# Side-chain swaps in an antibody Fv against an N-acetyltransferase domain-containing protein

The target is an N-acetyltransferase domain-containing protein: MTDGRGELIDKADENRFEQDFNSEGGAGQVWADYAVRGDARMILHVEADHALRGSGAAGRFMQALAERARETGMKLYPQCSYAVAWHKRHPDYDDVLA

The starting Fv, numbered sequentially along each chain: VH: QVQLQESGPGLVKPSETLSLTCTVSGFSVSEAIWHWVRQAPGKGLEWLGVISFAGNTGYNTPFTSRLTISVDTSKNQFSLKLSSVTAADTAVYYCARLDETTLQHWGQGTLVTVSS VL: EIVLTQSPDFQSVTPKEKVTITCRASQSKGGAVHWYQQKPDQSPKLLIKHTSTLQSGIPSRFSGSGSGTDFTLTINSLEAEDAATYYCQQYAYIPITFGQGTKLEIK

Predicted complex (target, then binder):
Amino acid sequence: MTDGRGELIDKADENRFEQDFNSEGGAGQVWADYAVRGDARMILHVEADHALRGSGAAGRFMQALAERARETGMKLYPQCSYAVAWHKRHPDYDDVLA
Amino acid sequence: QVQLQESGPGLVKPSETLSLTCTVSGFSVSEAIWHWVRQAPGKGLEWLGVISFAGNTGYNTPFTSRLTISVDTSKNQFSLKLSSVTAADTAVYYCARLDETTLQHWGQGTLVTVSS
Amino acid sequence: EIVLTQSPDFQSVTPKEKVTITCRASQSKGGAVHWYQQKPDQSPKLLIKHTSTLQSGIPSRFSGSGSGTDFTLTINSLEAEDAATYYCQQYAYIPITFGQGTKLEIK
């Protein structure tokens, strides 16, 4: 079984990354609202469905987003407090920061 | 409750630097994303730029060489400096807090006139 | 830069009539717009976020709709207090931009 997470989806028509999670800790979605600046995405807000709070899903979402950025060459501008804090705790992903 | 209040000189001479401060009360400046927006008399709203609590900034393209936005956590304030002003910079200047993707909390605005 | 063009620029309206304001984006993009109301000598006030979500405390006569490049704000029975200038705003692309505004006056 995968780690209980779906595919990270870039809903470009909605300026939003989202990912479904389905585990014994809860089921729901984590998403990030973003603004586009060239090849970068400014991460304005990160939120998880209530059922996922405290489950670690938001951290796994951030890692999936950072890995997608590394794979595609997209750069991230963390702006919201959660995204900024996550990247401070994970300096091994500094290469994806704009 | 969160309140934002702009302050600074109402009159600035051409070629000088316009300097404004937004004082935040009821909320920590270090916990949000802060914007400056202006509105020339009789005109629409123009976004100037943004600063996150970590000090990361983003500026509107025409202003990148003239605009500086900064945060002073000890005074719970954030500030705007716009250098080399002209009459075209005459406007009401608003500070605002981003909440999710919207600007829900605005200051009352302060008019700055650029004139000899 | 995404230019938002509102229509009309100005409208004189009779109370209790339905008013529709449009906002057209210069490029075909997804995403949403936010709508703000600004009364004279006041700061803007958020009415609708994400195209159609009415903010708490805003009267139900206000609604929003649209997708792609075309968005609308509707006031379904105008009240005298709704005389104001209305702005759409996009946040999807930096720089953030606003429409030029639509001023509503009461006949």

All structures and outcomes here come from computation, and none has been measured in the lab.

## 1. Light-chain G30H

This swap puts histidine in place of a CDR-L1 glycine, whose contacts are unknown because the model cannot place the starting design reliably. The variant scores below the start, which remains the parent. Its pose is also uncertain, so no contacts explain the drop.

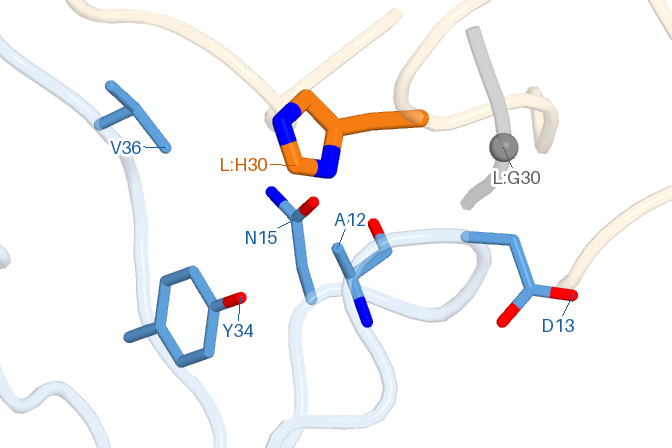
Light-chain G30H, old residue in gray and new in orange, with target A12, D13, N15, Y34 and V36 in blue. Here and below, any dashes link polar atoms that lie close in one sampled model; a bond that most other predictions lack is treated as absent in the text.

## 2. Heavy-chain G58A

A CDR-H2 glycine, likewise without known contacts, gains a methyl group. Predicted binding is greatly improved, and this variant becomes the parent. The model now settles on a pose, with the alanine against target M42. A small hydrophobic contact and a less flexible loop may both contribute.

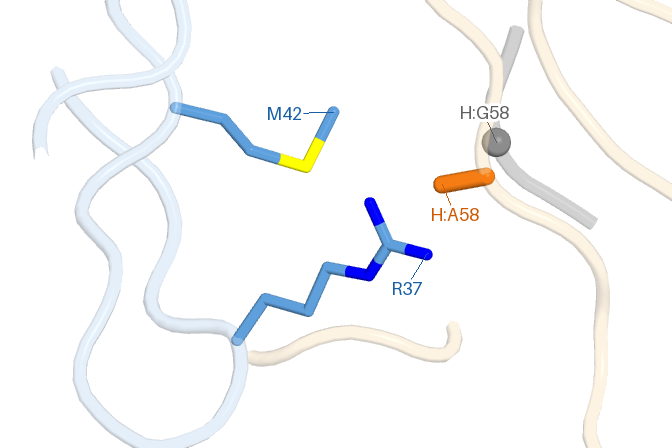
Heavy-chain G58A with target R37 and M42.

## 3. Heavy-chain I33N

In CDR-H1, asparagine replaces an isoleucine that rests against target L44, Q79 and C80. The result is far inferior by the score. No reliable pose remains, probably because a polar amide is a poor substitute for hydrocarbon beside leucine and cysteine.

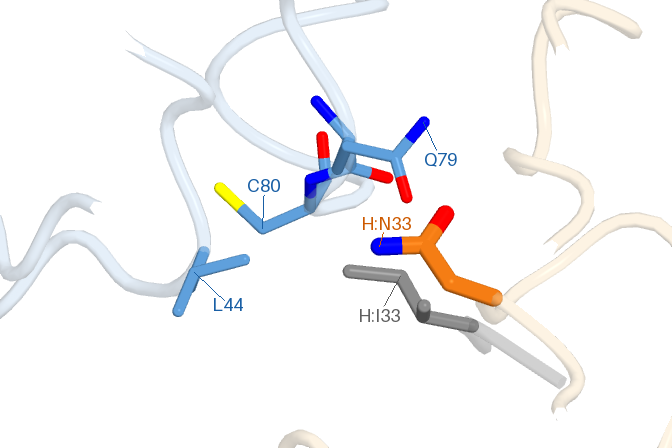
Heavy-chain I33N laid onto the parent's pose, with target L44, Q79 and C80.

## 4. Heavy-chain S52F

The small CDR-H2 serine touching target Q79 becomes phenylalanine. By the model, this variant is less likely to bind. The ring reaches target M42 and L44 as well as Q79, but heavy-chain I33 loses target C80, and heavy-chain N56 loses its hydrogen bonds to target P78 and Q79. The added bulk seems to push its neighbors out of place.

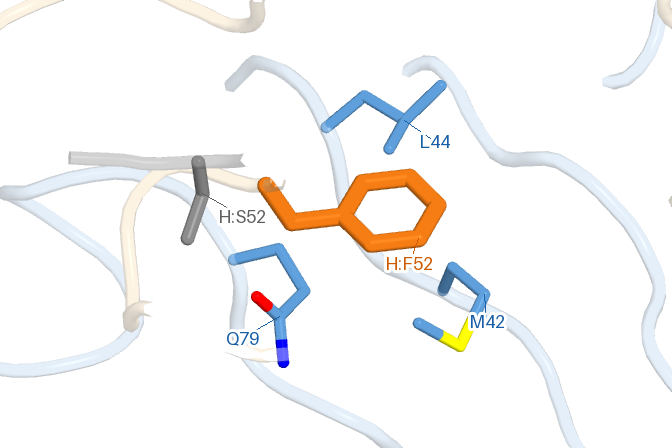
Heavy-chain S52F with target M42, L44 and Q79, the parent laid onto the new pose.

## 5. Heavy-chain E100L

Leucine replaces a CDR-H3 glutamate that lies against target H45, close to the negative charge of target E47. Predicted binding is reduced. Leucine keeps the histidine contact and removes the apparent repulsion, so the contacts do not explain the loss. Perhaps this spot suits a polar side chain.

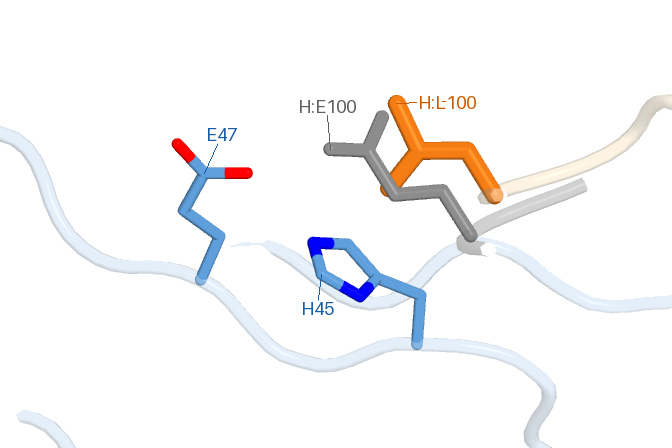
Heavy-chain E100L with target H45 and E47.

## 6. Heavy-chain S52D

The serine beside target Q79 now becomes aspartate. This variant scores far below the parent, and the model can no longer place it with confidence. A plausible cause is the cost of burying a charge in a tight space without a compensating partner.

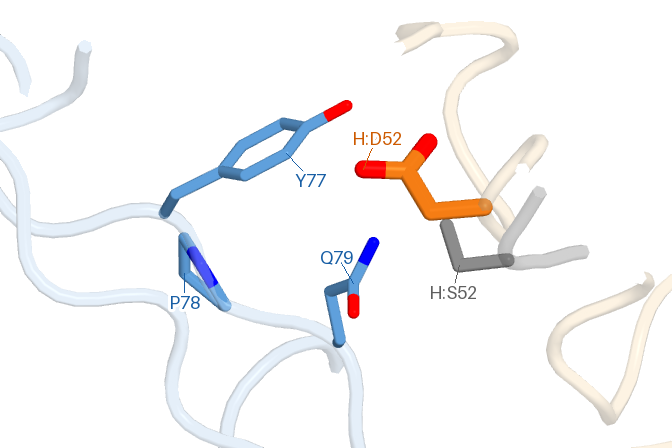
Heavy-chain S52D with target Y77, P78 and Q79.

## 7. Heavy-chain I33M

Methionine, longer and unbranched, takes over from the isoleucine on target L44, Q79 and C80. It is inferior by the score. It touches the same residues, but heavy-chain N56 loses its backbone hydrogen bond to target Q79, and heavy-chain L98 comes away from target L44. Shape appears to matter here along with hydrophobicity.

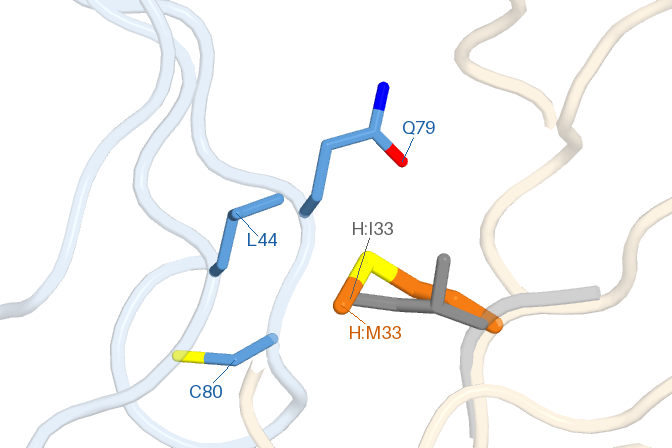
Heavy-chain I33M with target L44, Q79 and C80.

## 8. Heavy-chain I33V

This round shortens the same isoleucine by one carbon while keeping its branch. The model rates the variant less likely to bind. Valine touches only target Q79, although heavy-chain T101 picks up target L44. The missing carbon is probably what lets isoleucine span the patch.

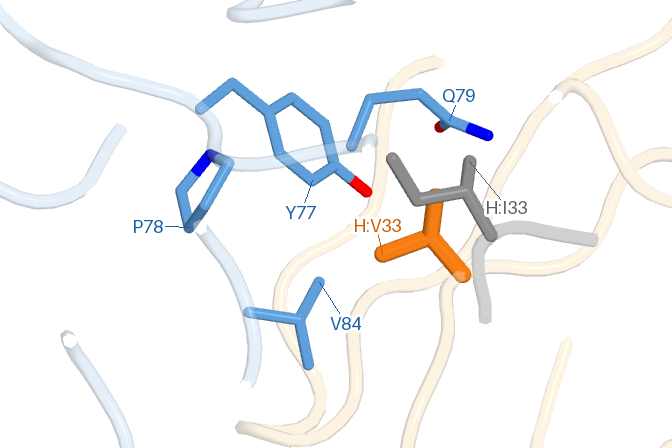
Heavy-chain I33V with target Y77, P78, Q79 and V84, the parent laid onto the new pose.

## 9. Heavy-chain N56H

Histidine replaces a CDR-H2 asparagine that leans on target Y77, hydrogen-bonds to the backbone of target P78, and bonds through its own backbone to target Q79. Predicted binding is sharply reduced, and the pose becomes uncertain. The larger ring likely cannot reproduce the amide's hydrogen-bond geometry.

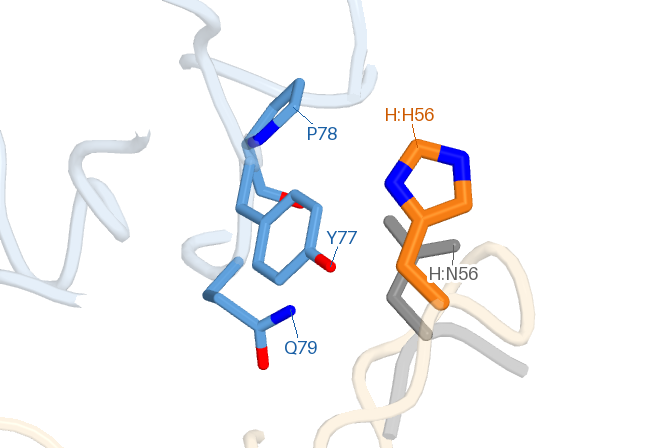
Heavy-chain N56H with target Y77, P78 and Q79.

## 10. Light-chain A92G

This swap removes the methyl from a CDR-L3 alanine whose backbone hydrogen-bonds to target N15 and to the backbone of target V36. Predicted binding is essentially unchanged, and the parent keeps alanine. Glycine makes the same bonds, suggesting that the main chain does the work here.

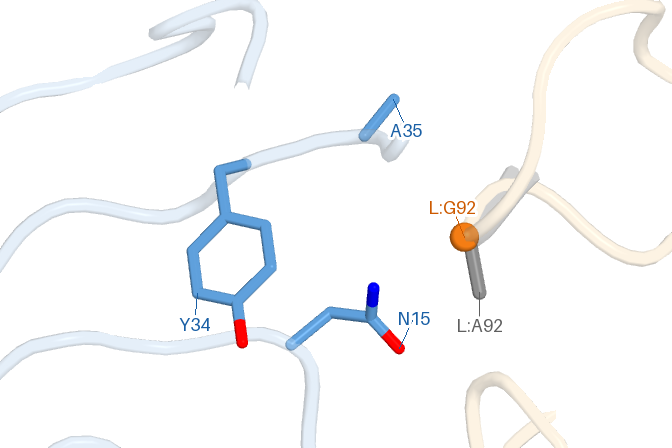
Light-chain A92G with target N15, Y34 and A35.

## 11. Heavy-chain F53V

Valine replaces a CDR-H2 phenylalanine that sits on the target's helical residues S81 and V84. The variant is superior by the score and becomes the parent. Valine contacts target C80 and S81 and forms a backbone-to-backbone hydrogen bond with target Q79, while heavy-chain N56 gives up its own bond to that residue. The smaller side chain may let the backbones approach closely enough to pair.

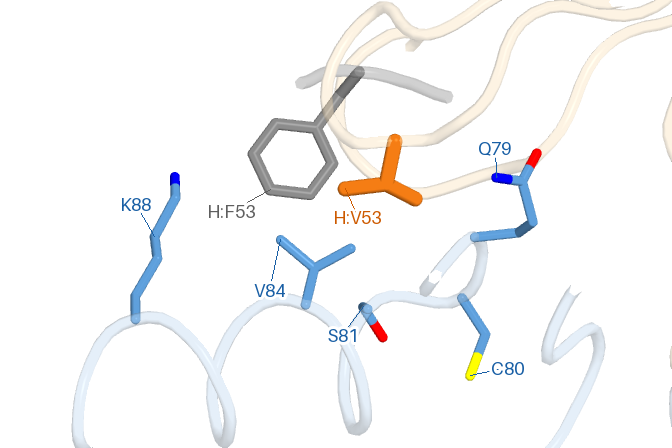
Heavy-chain F53V with target Q79, C80, S81, V84 and K88.

## 12. Heavy-chain V53K

The new valine, paired with target Q79 and touching target C80 and S81, becomes lysine. By the model, this variant is much less likely to bind. It has no dependable pose, and a long, charged side chain presumably fits badly on this compact, uncharged patch.

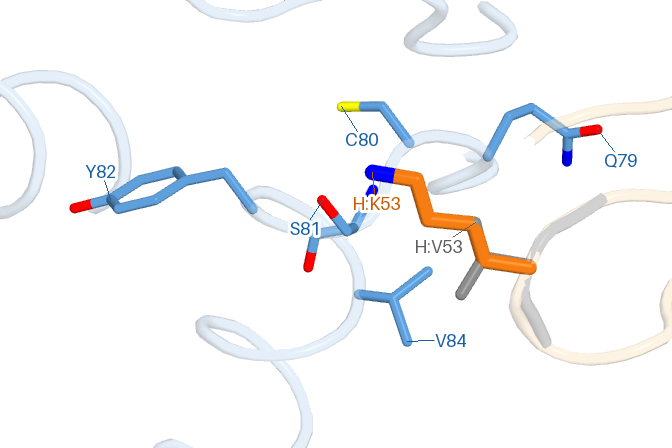
Heavy-chain V53K laid onto the parent's pose, with target Q79, C80, S81, Y82 and V84.

## 13. Heavy-chain A58Y

Tyrosine replaces the alanine, which in the current parent only grazes target R37 and M42. The variant scores below the parent. The ring lies against target R37 but no longer touches target M42. Taken with round 2, this suggests that a methyl is about the size this position accommodates.

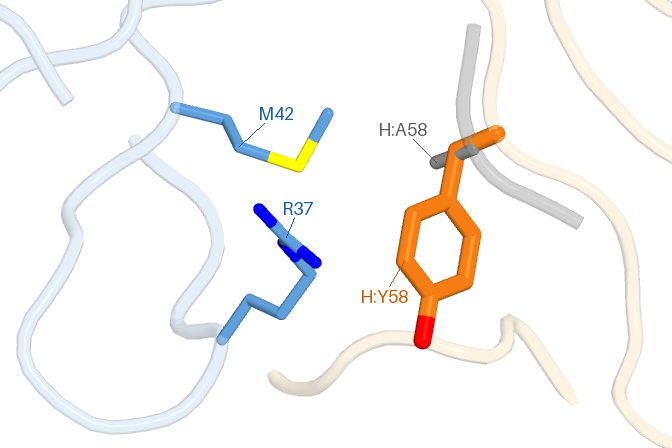
Heavy-chain A58Y with target R37 and M42.

## 14. Heavy-chain S52G

The serine against target Q79 loses its side chain altogether. The variant scores far above the parent and takes its place. Glycine itself only brushes target Q79, but heavy-chain V53 now nestles against that residue, and heavy-chain N56 regains its backbone hydrogen bond to it. The benefit seems indirect: extra room or backbone freedom lets the neighbors settle onto the target.

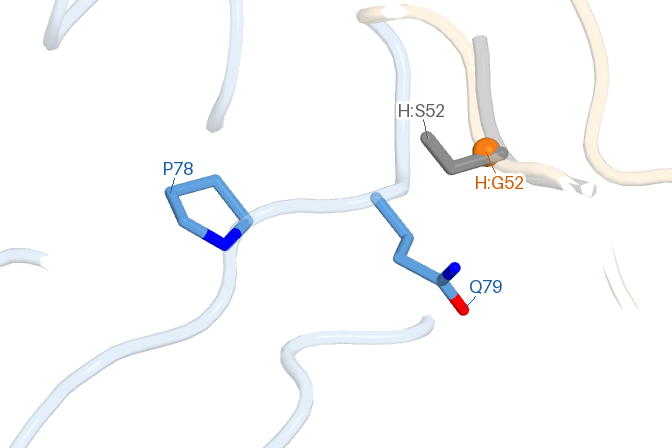
Heavy-chain S52G with target P78 and Q79.

## 15. Light-chain G31T

Threonine replaces a CDR-L1 glycine that shares a main-chain hydrogen bond with target D13. The variant scores about level with the parent, which keeps glycine. Threonine makes no consistent contact with the target, so that bond probably contributes little.

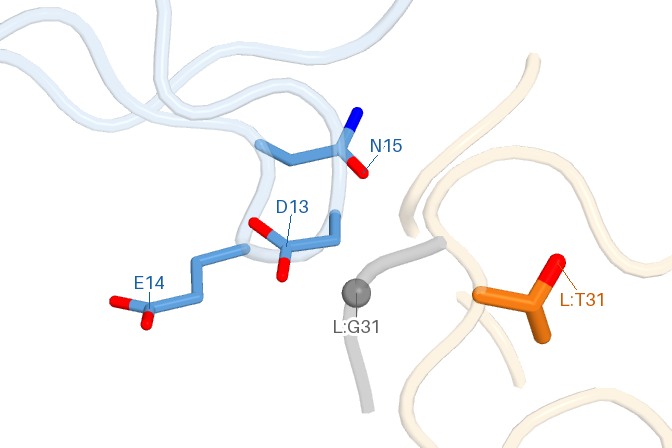
Light-chain G31T with target D13, E14 and N15.

## 16. Heavy-chain V53I

One carbon is added to the valine, which now touches target Q79, C80, S81 and V84. Predicted binding is reduced. Isoleucine retains these contacts and the backbone bond to target Q79, so they offer no explanation. Crowding is possible, and would fit valine's advantage over phenylalanine.

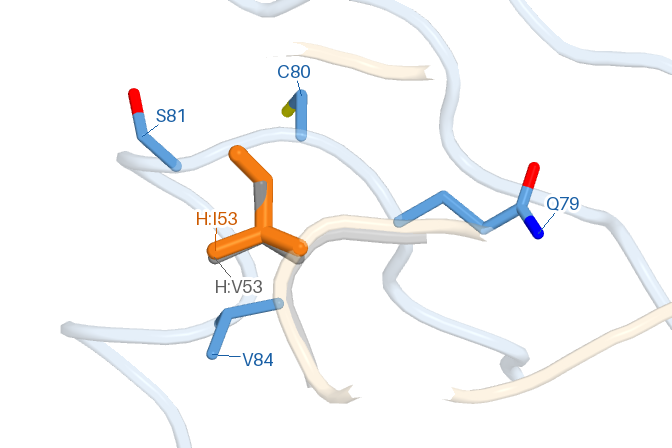
Heavy-chain V53I with target Q79, C80, S81 and V84.

## 17. Heavy-chain G52F

Phenylalanine replaces the glycine that skims target Q79. By the score, the variant is far inferior. The ring contacts target M42 and Q79, and new hydrogen bonds link heavy-chain N56 to target Y77 and the heavy-chain T57 backbone to target R37. However, heavy-chain V53 loses its backbone pairing with target Q79, heavy-chain I33 leaves target C80, and heavy-chain A54 leaves target V84. As in round 4, the ring appears to gain contacts at the expense of more valuable ones.

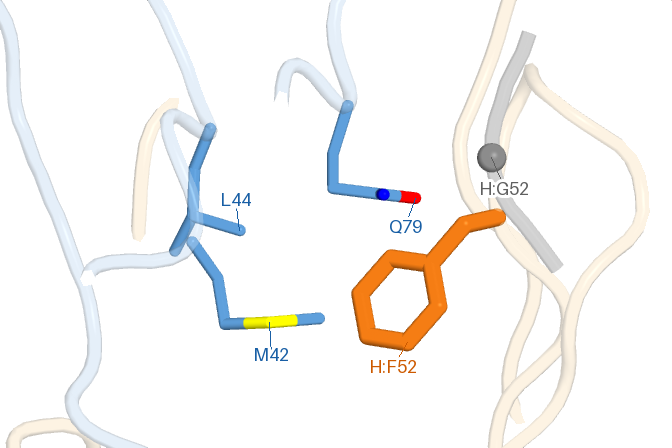
Heavy-chain G52F with target M42, L44 and Q79.

## The best design and what the target wants

The best design is the round 14 variant, which carries heavy-chain S52G, F53V and G58A and scores far above the start, with a confidently predicted interface.

Its sequence: VH: QVQLQESGPGLVKPSETLSLTCTVSGFSVSEAIWHWVRQAPGKGLEWLGVIGVAGNTAYNTPFTSRLTISVDTSKNQFSLKLSSVTAADTAVYYCARLDETTLQHWGQGTLVTVSS VL: EIVLTQSPDFQSVTPKEKVTITCRASQSKGGAVHWYQQKPDQSPKLLIKHTSTLQSGIPSRFSGSGSGTDFTLTINSLEAEDAATYYCQQYAYIPITFGQGTKLEIK

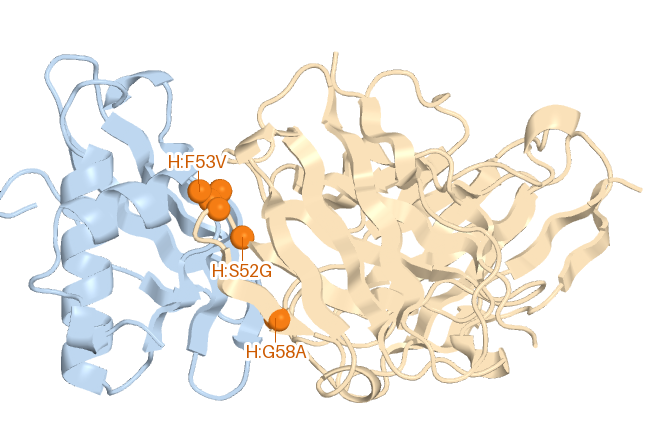
The whole final complex, with the target in pale blue, the binder in pale orange and the side chains that differ from the start as orange spheres.

The predictions favor a compact CDR-H2 lying close along the target from Y77 to V84. On the heavy chain, that means glycine at 52 to leave room, valine at 53 to combine packing with backbone pairing, asparagine at 56 for its hydrogen bonds, and alanine at 58 against target R37 and M42. Heavy-chain I33 covers target L44, Q79 and C80 and outranks every replacement tried. Heavy-chain E100 is preferred to leucine despite the nearby target E47.

The light chain adds backbone hydrogen bonds to target V36 through positions 92 and 94, and alanine or glycine serves about equally at 92. Light-chain Y91, Y93 and I94 also lie against the target, but these side chains are untested.

The model disfavors bulk or charge at heavy-chain 52 and 53, rings at heavy-chain 56 and 58, a polar or reshaped side chain at heavy-chain 33, and histidine at light-chain 30. Above all, it favors side chains that leave CDR-H2 free to hydrogen-bond with target P78 and Q79.